Scientist: The target is a MarR family DNA-binding transcriptional regulator from Nocardiopsis: MNEASAWVSPLWQLTGFRLIKLGELLQATTASAFEELEVSPRQFHVLAATASMADPSQQELSRALGIDPNVMVGVVDDLERQGLAERVRNPRDRRRYIVTPTARALEVLERARAEAERLERAFFAELNEDERAALHELSGRLVAAHPRVTKTE

The starting design is a 67-residue minibinder: SDDEDDESEEELLQQLRNQLRYAIEAKERGASAKAIEDLQFLAYMFIVMYGLFPDEETFELAQRLAQ

The two are predicted to dock like this:
């Protein structure tokens, strides 16, 4: 009561404002952590897809990721130049190529996965396990119940 | 502020939706649970690395995929 010289923001007292700020902070934290990977988010996304799909062609990658085929050619070219992907002739159809991640690329993907998991855990570290579980449940319930989410069927 | 990529954000959201639709189609064709898990993780990483705010359609697709 005797802290008249301190400024208090009424916005910070609103739970909704805090949720908006948390979303911004989570994004900023995770975005900055990936700047050191030497690949763009699009390059990473394509690379991760090559590791997740069975012997994908460039056309299959384009369809799966919704990326324009001409853009995909350039992304795969860049990945090859960096030693992160290879085009390998399909042994069952030598006119076609499979896009395959290199061993170095698999190391990049594993580091990125581990870092993303570490950053998420660190972001919530001020909460104990019961509080994290409650936040997970409450946030999911609020999102699932919102009319804009249930209405878009 | 000065961001040339406003339409790039909508293109990214469309890519995310397409990826989720691909995963739903793969599940309908009988893809393994592991394959579906990997595709879901890929979508999550896409959101995180691009700093996206998924729209309502994205959440609906994700719910369909989880069921």
């Amino acid at each position: 009561m005797n802290e008249a010289s301190a400024w208090v923001s009424p916005l910070w007292q609103l739970t909704g404002f805090r949720l908006i700020k948390l979303g911004e902070l989570l994004q900023a934290t995770t975005a900055s952590a990936f700047e050191e990977l030497e690949v763009s988010p699009r390059q990473f996304h394509v690379l991760a897809a090559t590791a997740s799909m069975a012997d994908p062609s460039q056309q299959e990658l384009s369809r799966a990721l919704g990326i324009d085929p001409n853009v995909m050619v350039g992304v795969v070219d860049d990945l090859e130049r960096q030693g992160l992907a290879e085009r390998v002739r399909n042994p069952r159809d030598r006119r076609r190529y499979i896009v395959t991640p290199t061993a170095r690329a698999l190391e990049v993907l594993e580091r990125a996965r581990a870092e993303a998991e570490r950053l998420e855990r660190a972001f919530f570290a001020e909460l104990n396990e019961d509080e994290r579980a409650a936040l997970h449940e409450l946030s999911g319930r609020l999102v699932a119940a919102h009319p804009r989410v249930t209405k878009t069927e | 502020s000065d961001d040339e990529d406003d339409e790039s954000e909508e293109e990214l959201l469309q890519q995310l939706r397409n990826q989720l639709r691909y995963a739903i189609e793969a599940k309908e064709r009988g893809a393994s649970a592991k394959a579906i898990e990997d595709l879901q993780f890929l979508a999550y990483m896409f959101i995180v690395m691009y700093g996206l705010f998924p729209d309502e359609e994205t959440f609906e697709l994700a719910q369909r995929l989880a069921q």

What does the site look like?

Colleague: It is mostly helical. The binder's first helix lies against target H45, M53, L65 and G66. Its second covers a largely nonpolar surface including F34, P41, F44 and A48, and its third reaches V143, R148 and V149. All structures and binding effects here are computed, not measured.

Scientist: I'm deciding whether to order the Y50L, E56D mutant. Does it bind better or worse than the start?

Colleague: Worse; predicted binding drops. Binder Y50, in helix 2, rests on target P41 and hydrogen-bonds to the R42 backbone, while E56, in helix 3, forms a salt bridge with target R148. Leucine lacks the hydroxyl and aspartate has less reach, but the mutant cannot be placed reliably, and either replacement could be responsible.

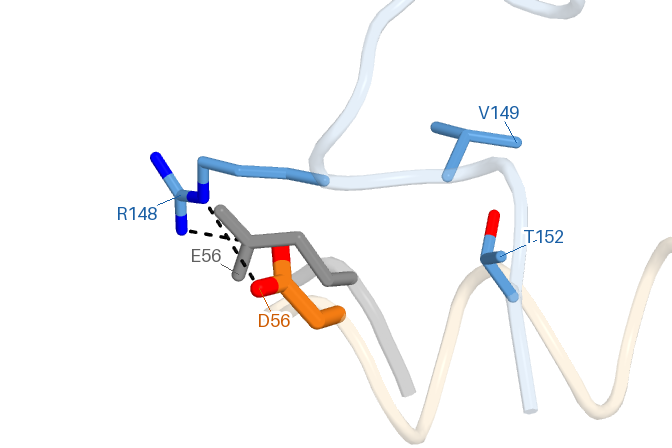
E56D is shown near target R148, V149 and T152, with the old side chain gray, the new one orange and target residues blue. Throughout, dashed lines are the polar contacts of just the one model drawn; a bond that most other predictions lack is treated as absent in the text.

Scientist: Is Y22A with L52N likely to gain or lose affinity?

Colleague: Likely to lose a great deal. Binder Y22, in helix 1, lies against target M53, and loop residue L52 grazes target Q27. Both replacements remove nonpolar surface, which may matter, though no dependable structure emerges to show how.

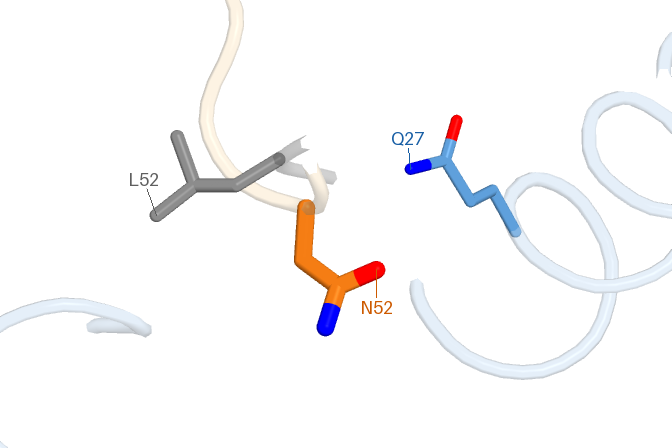
L52N is shown beside target Q27.

Scientist: After Q15F, how well does it bind?

Colleague: Probably less well than before. Binder Q15, in helix 1, sits against G66 in a target loop. A rigid ring may fit poorly there, but the mutant's position is uncertain.

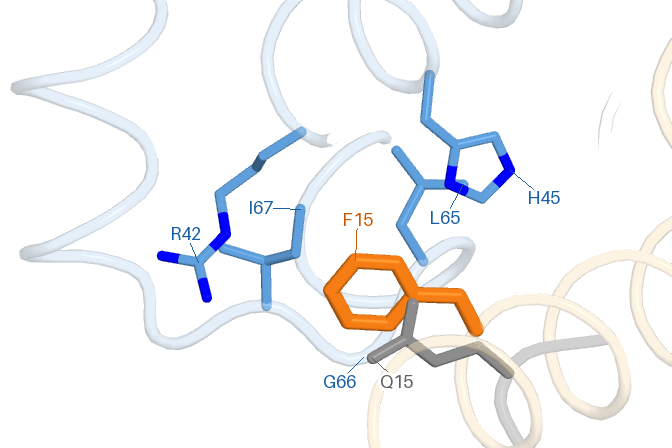
Q15F is shown with target R42, H45, L65, G66 and I67.

Scientist: Does A35E with E60R improve binding, or is it a liability?

Colleague: It improves predicted binding, so both enter the working design. Neither original residue holds a consistent contact. Now E35, in helix 2, brushes target S52, M53 and A54, while R60, in helix 3, lies on target V149 and hydrogen-bonds to the backbones of R148 and K151. Arginine's long reach and hydrogen-bond donors suit backbone carbonyls, though the gain belongs to the pair.

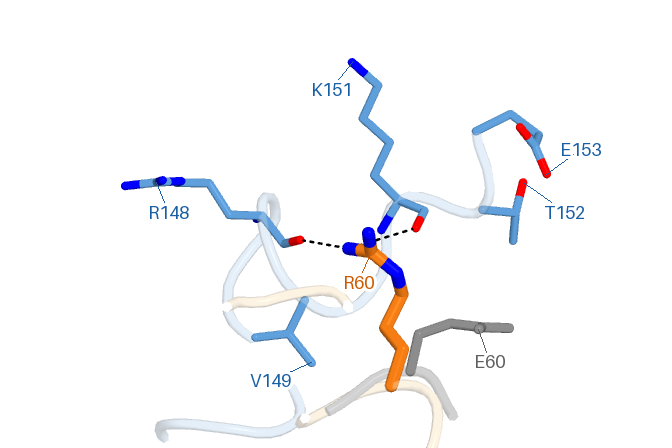
E60R is shown with target R148, V149 and K151.

Scientist: Which binds more tightly, the F53Y mutant or the working design?

Colleague: Neither; they look equivalent in the predictions. Binder loop residue F53 only skims target Q27. Tyrosine makes fuller contact without evident benefit, so phenylalanine stays.

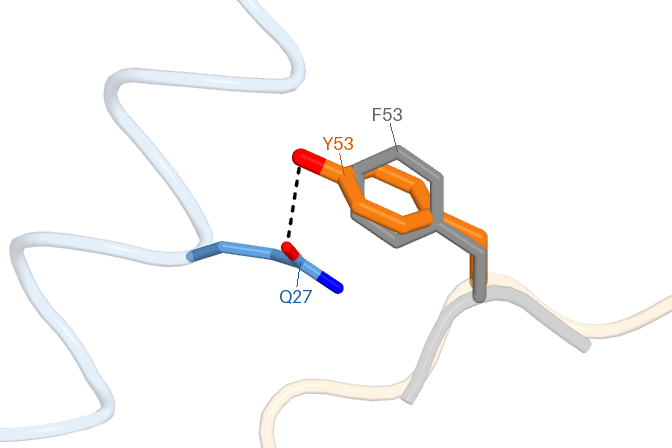
F53Y is shown beside target Q27.

Scientist: If I order M45K, should I expect better or worse binding?

Colleague: Far worse; predicted binding drops sharply. Binder M45, in helix 2, nestles against target F34 and F44. The mutant has no trustworthy placement, but burying lysine's charge in that hydrophobic patch is a plausible cost.

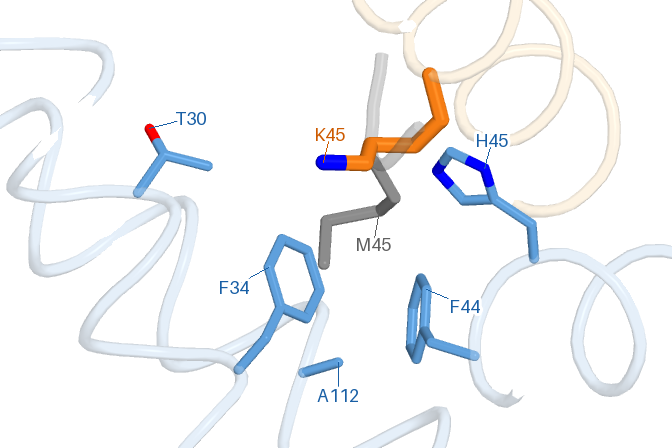
M45K is shown among target T30, F34, F44, H45 and A112.

Scientist: Would Y22Q gain or lose affinity?

Colleague: Likely neither; affinity probably holds. In the working design, Y22 contacts target M53, E60 and A64, with a hydrogen bond to that glutamate. Glutamine keeps just a glancing contact with A64, so the contacts don't explain the tolerance. Tyrosine stays.

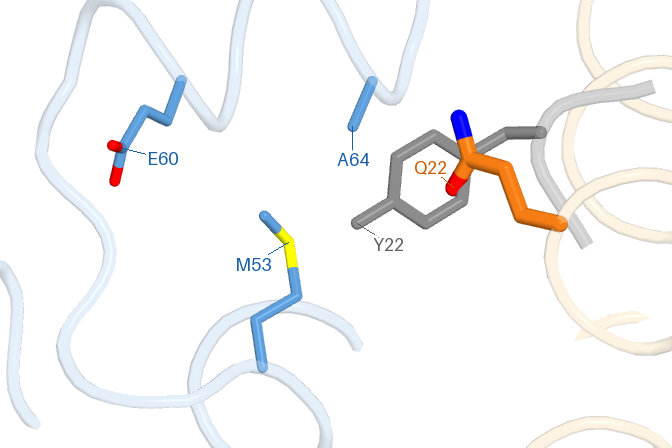
Y22Q is shown with target M53, E60 and A64.

Scientist: How well does it bind after L42Q?

Colleague: Probably about as well as before. Binder L42, in helix 2, touches target H45, A48 and A49. Glutamine stays against A48 and hydrogen-bonds to its backbone and to target S52, perhaps offsetting the lost packing. It isn't carried forward.

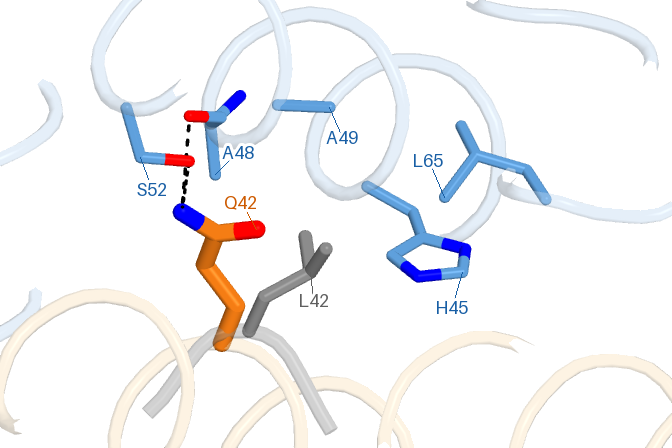
L42Q is shown with target H45, A48, A49 and S52.

Scientist: Is F59L with R60E an improvement or a liability?

Colleague: A predicted liability. In helix 3, binder F59 rests on target V143, and R60 bonds to the target backbone at R148 and K151. Leucine is smaller, and glutamate cannot donate those hydrogen bonds. Either could hurt, and the mutant's arrangement is unresolved.

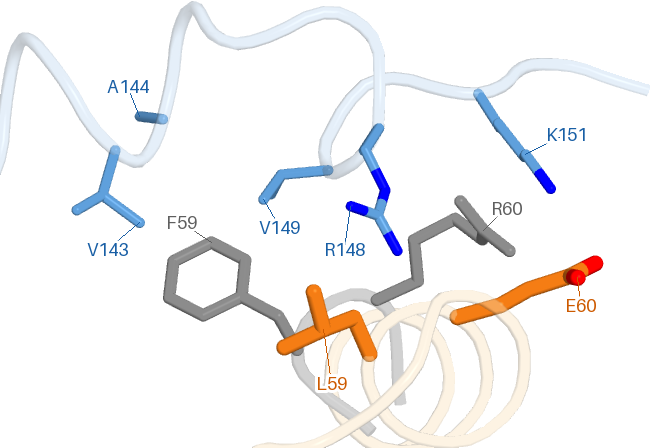
R60E and F59L are shown with target V143, A144, R148, V149 and K151.

Scientist: Compare Q19R plus F53E with the working design. Which binds more tightly?

Colleague: Neither, as modelled. In helix 1, arginine preserves Q19's packing against target H45 and L65 but loses the hydrogen bond to H45. Binder E53 grazes target Q27, as phenylalanine does. Neither replacement is kept.

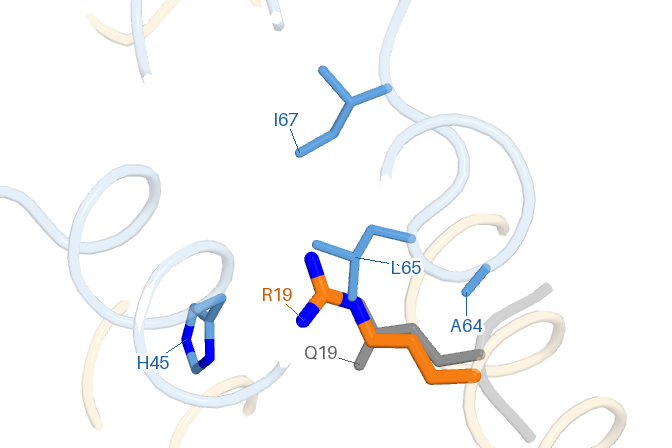
Q19R is shown with target H45, A64, L65 and I67.

Scientist: I'm considering ordering L52Y. Better or worse?

Colleague: Worse; computed binding drops. Binder L52 hydrogen-bonds to target Q27 through its backbone. A bulkier side chain might shift the loop and disturb that bond, though the mutant's structure is too uncertain to tell.

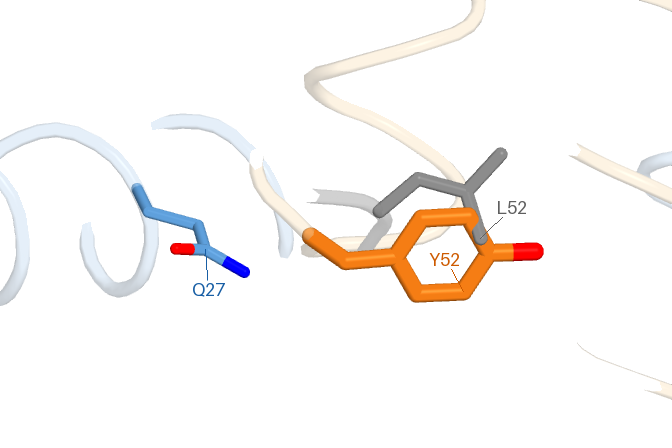
L52Y is shown beside target Q27.

Scientist: Is L39W likely to gain or lose affinity?

Colleague: Likely to gain a great deal, and it joins the working design. Binder L39, in helix 2, touches target S52, whereas tryptophan spreads across M53, A64 and L65. Its broad ring probably covers nonpolar surface beyond leucine's reach. Binder N18 also gains a hydrogen bond to the target's A64 backbone and takes over contact with G66 from binder Q15.

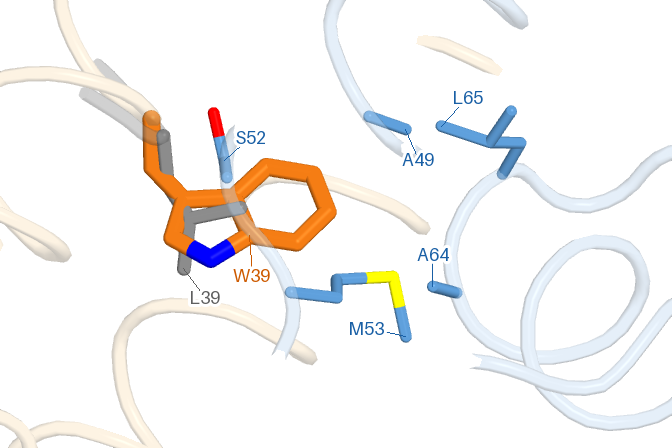
L39W is shown with target A49, S52, M53, A64 and L65.

Scientist: After Y50F, how well does it bind?

Colleague: Probably about as well as before. Phenylalanine gives up the hydrogen bond to the target's R42 backbone but lies against P41 and R42, and binder Q15 gains a hydrogen bond to R42. The hydroxyl seems dispensable, although Y50 stays.

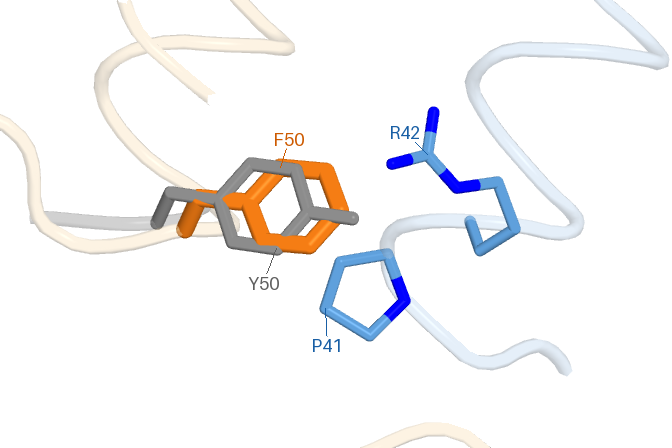
Y50F is shown with target P41 and R42.

Scientist: Does Y44R help binding or hurt it?

Colleague: Neither; it's predicted to be neutral and isn't kept. Binder Y44, in helix 2, lightly touches target T30 and A116. Arginine rests on A116, bonds to its backbone and forms a salt bridge with target E120. The cost of stripping water from those charges may cancel the benefit.

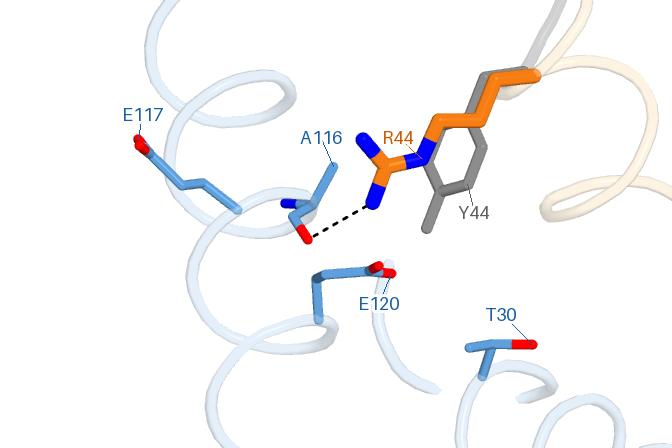
Y44R is shown with target T30, A116, E117 and E120.

Scientist: Which binds more tightly, the mutant with Y22A alone or the working design?

Colleague: The working design, by a large predicted margin. Alanine loses tyrosine's contacts with target M53 and A64. Binder N18 also loses its hydrogen bonds to the target's R63 and A64 backbones and its contact with G66. Since glutamine is tolerated before W39 is present, this position may need side-chain length more than an aromatic ring.

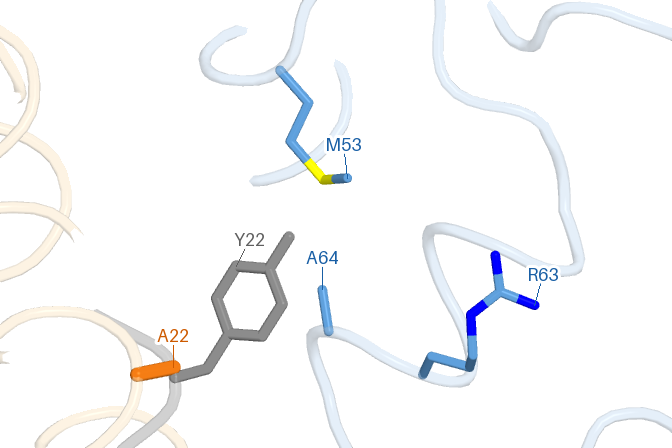
Y22A is shown with target M53, R63 and A64.

Scientist: Suppose I order L42I. Does it bind better or worse?

Colleague: Better; predicted binding improves, and it is kept. Leucine touches target H45, A48 and A49, and isoleucine only A48. However, binder W39 now reaches target A49, binder Y50 meets H45, and binder Q19 meets L65. Branching nearer the backbone may let these neighbors settle closer.

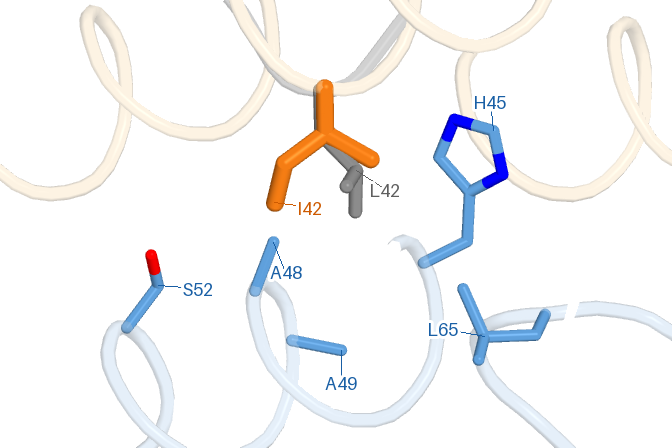
L42I is shown with target H45, A48, A49, S52 and L65.

Scientist: Which design is best overall?

Colleague: The one carrying A35E, L39W, L42I and E60R, predicted to bind far better than the start, with a confidently modelled interface: SDDEDDESEEELLQQLRNQLRYAIEAKERGASAKEIEDWQFIAYMFIVMYGLFPDEETFRLAQRLAQ

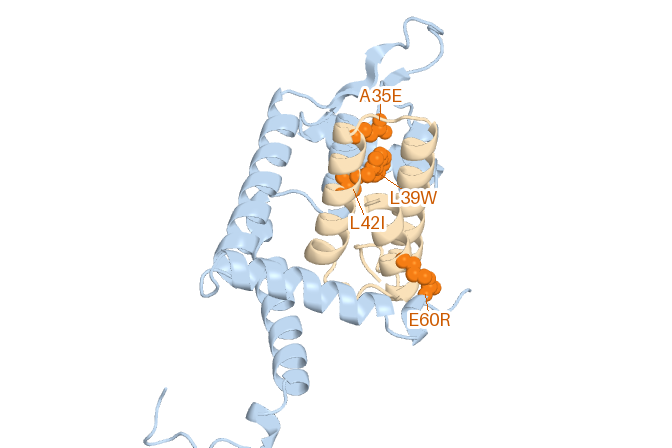
The whole final complex is shown with the target pale blue, the binder pale orange and side chains that differ from the start as orange spheres.

Scientist: So what does this target want from a binder?

Colleague: The predictions favor a hydrophobic face on helix 2. Binder M45 and M49 sit against target F34 and F44, a large aromatic at 39 covers target M53, A64 and L65, and a ring at 50 meets target P41. At binder position 42, isoleucine is preferred to leucine.

On the flanks, they favor a substantial side chain at binder position 22, and binder F59 and R60 against the target's C-terminal region, though the evidence for those two comes from paired replacements. Extra contacts at binder positions 44 and 53 bring no clear predicted gain.

They argue against lysine at binder position 45, alanine at 22, phenylalanine at 15 and tyrosine at 52, and against the pairs Y50L with E56D and F59L with R60E.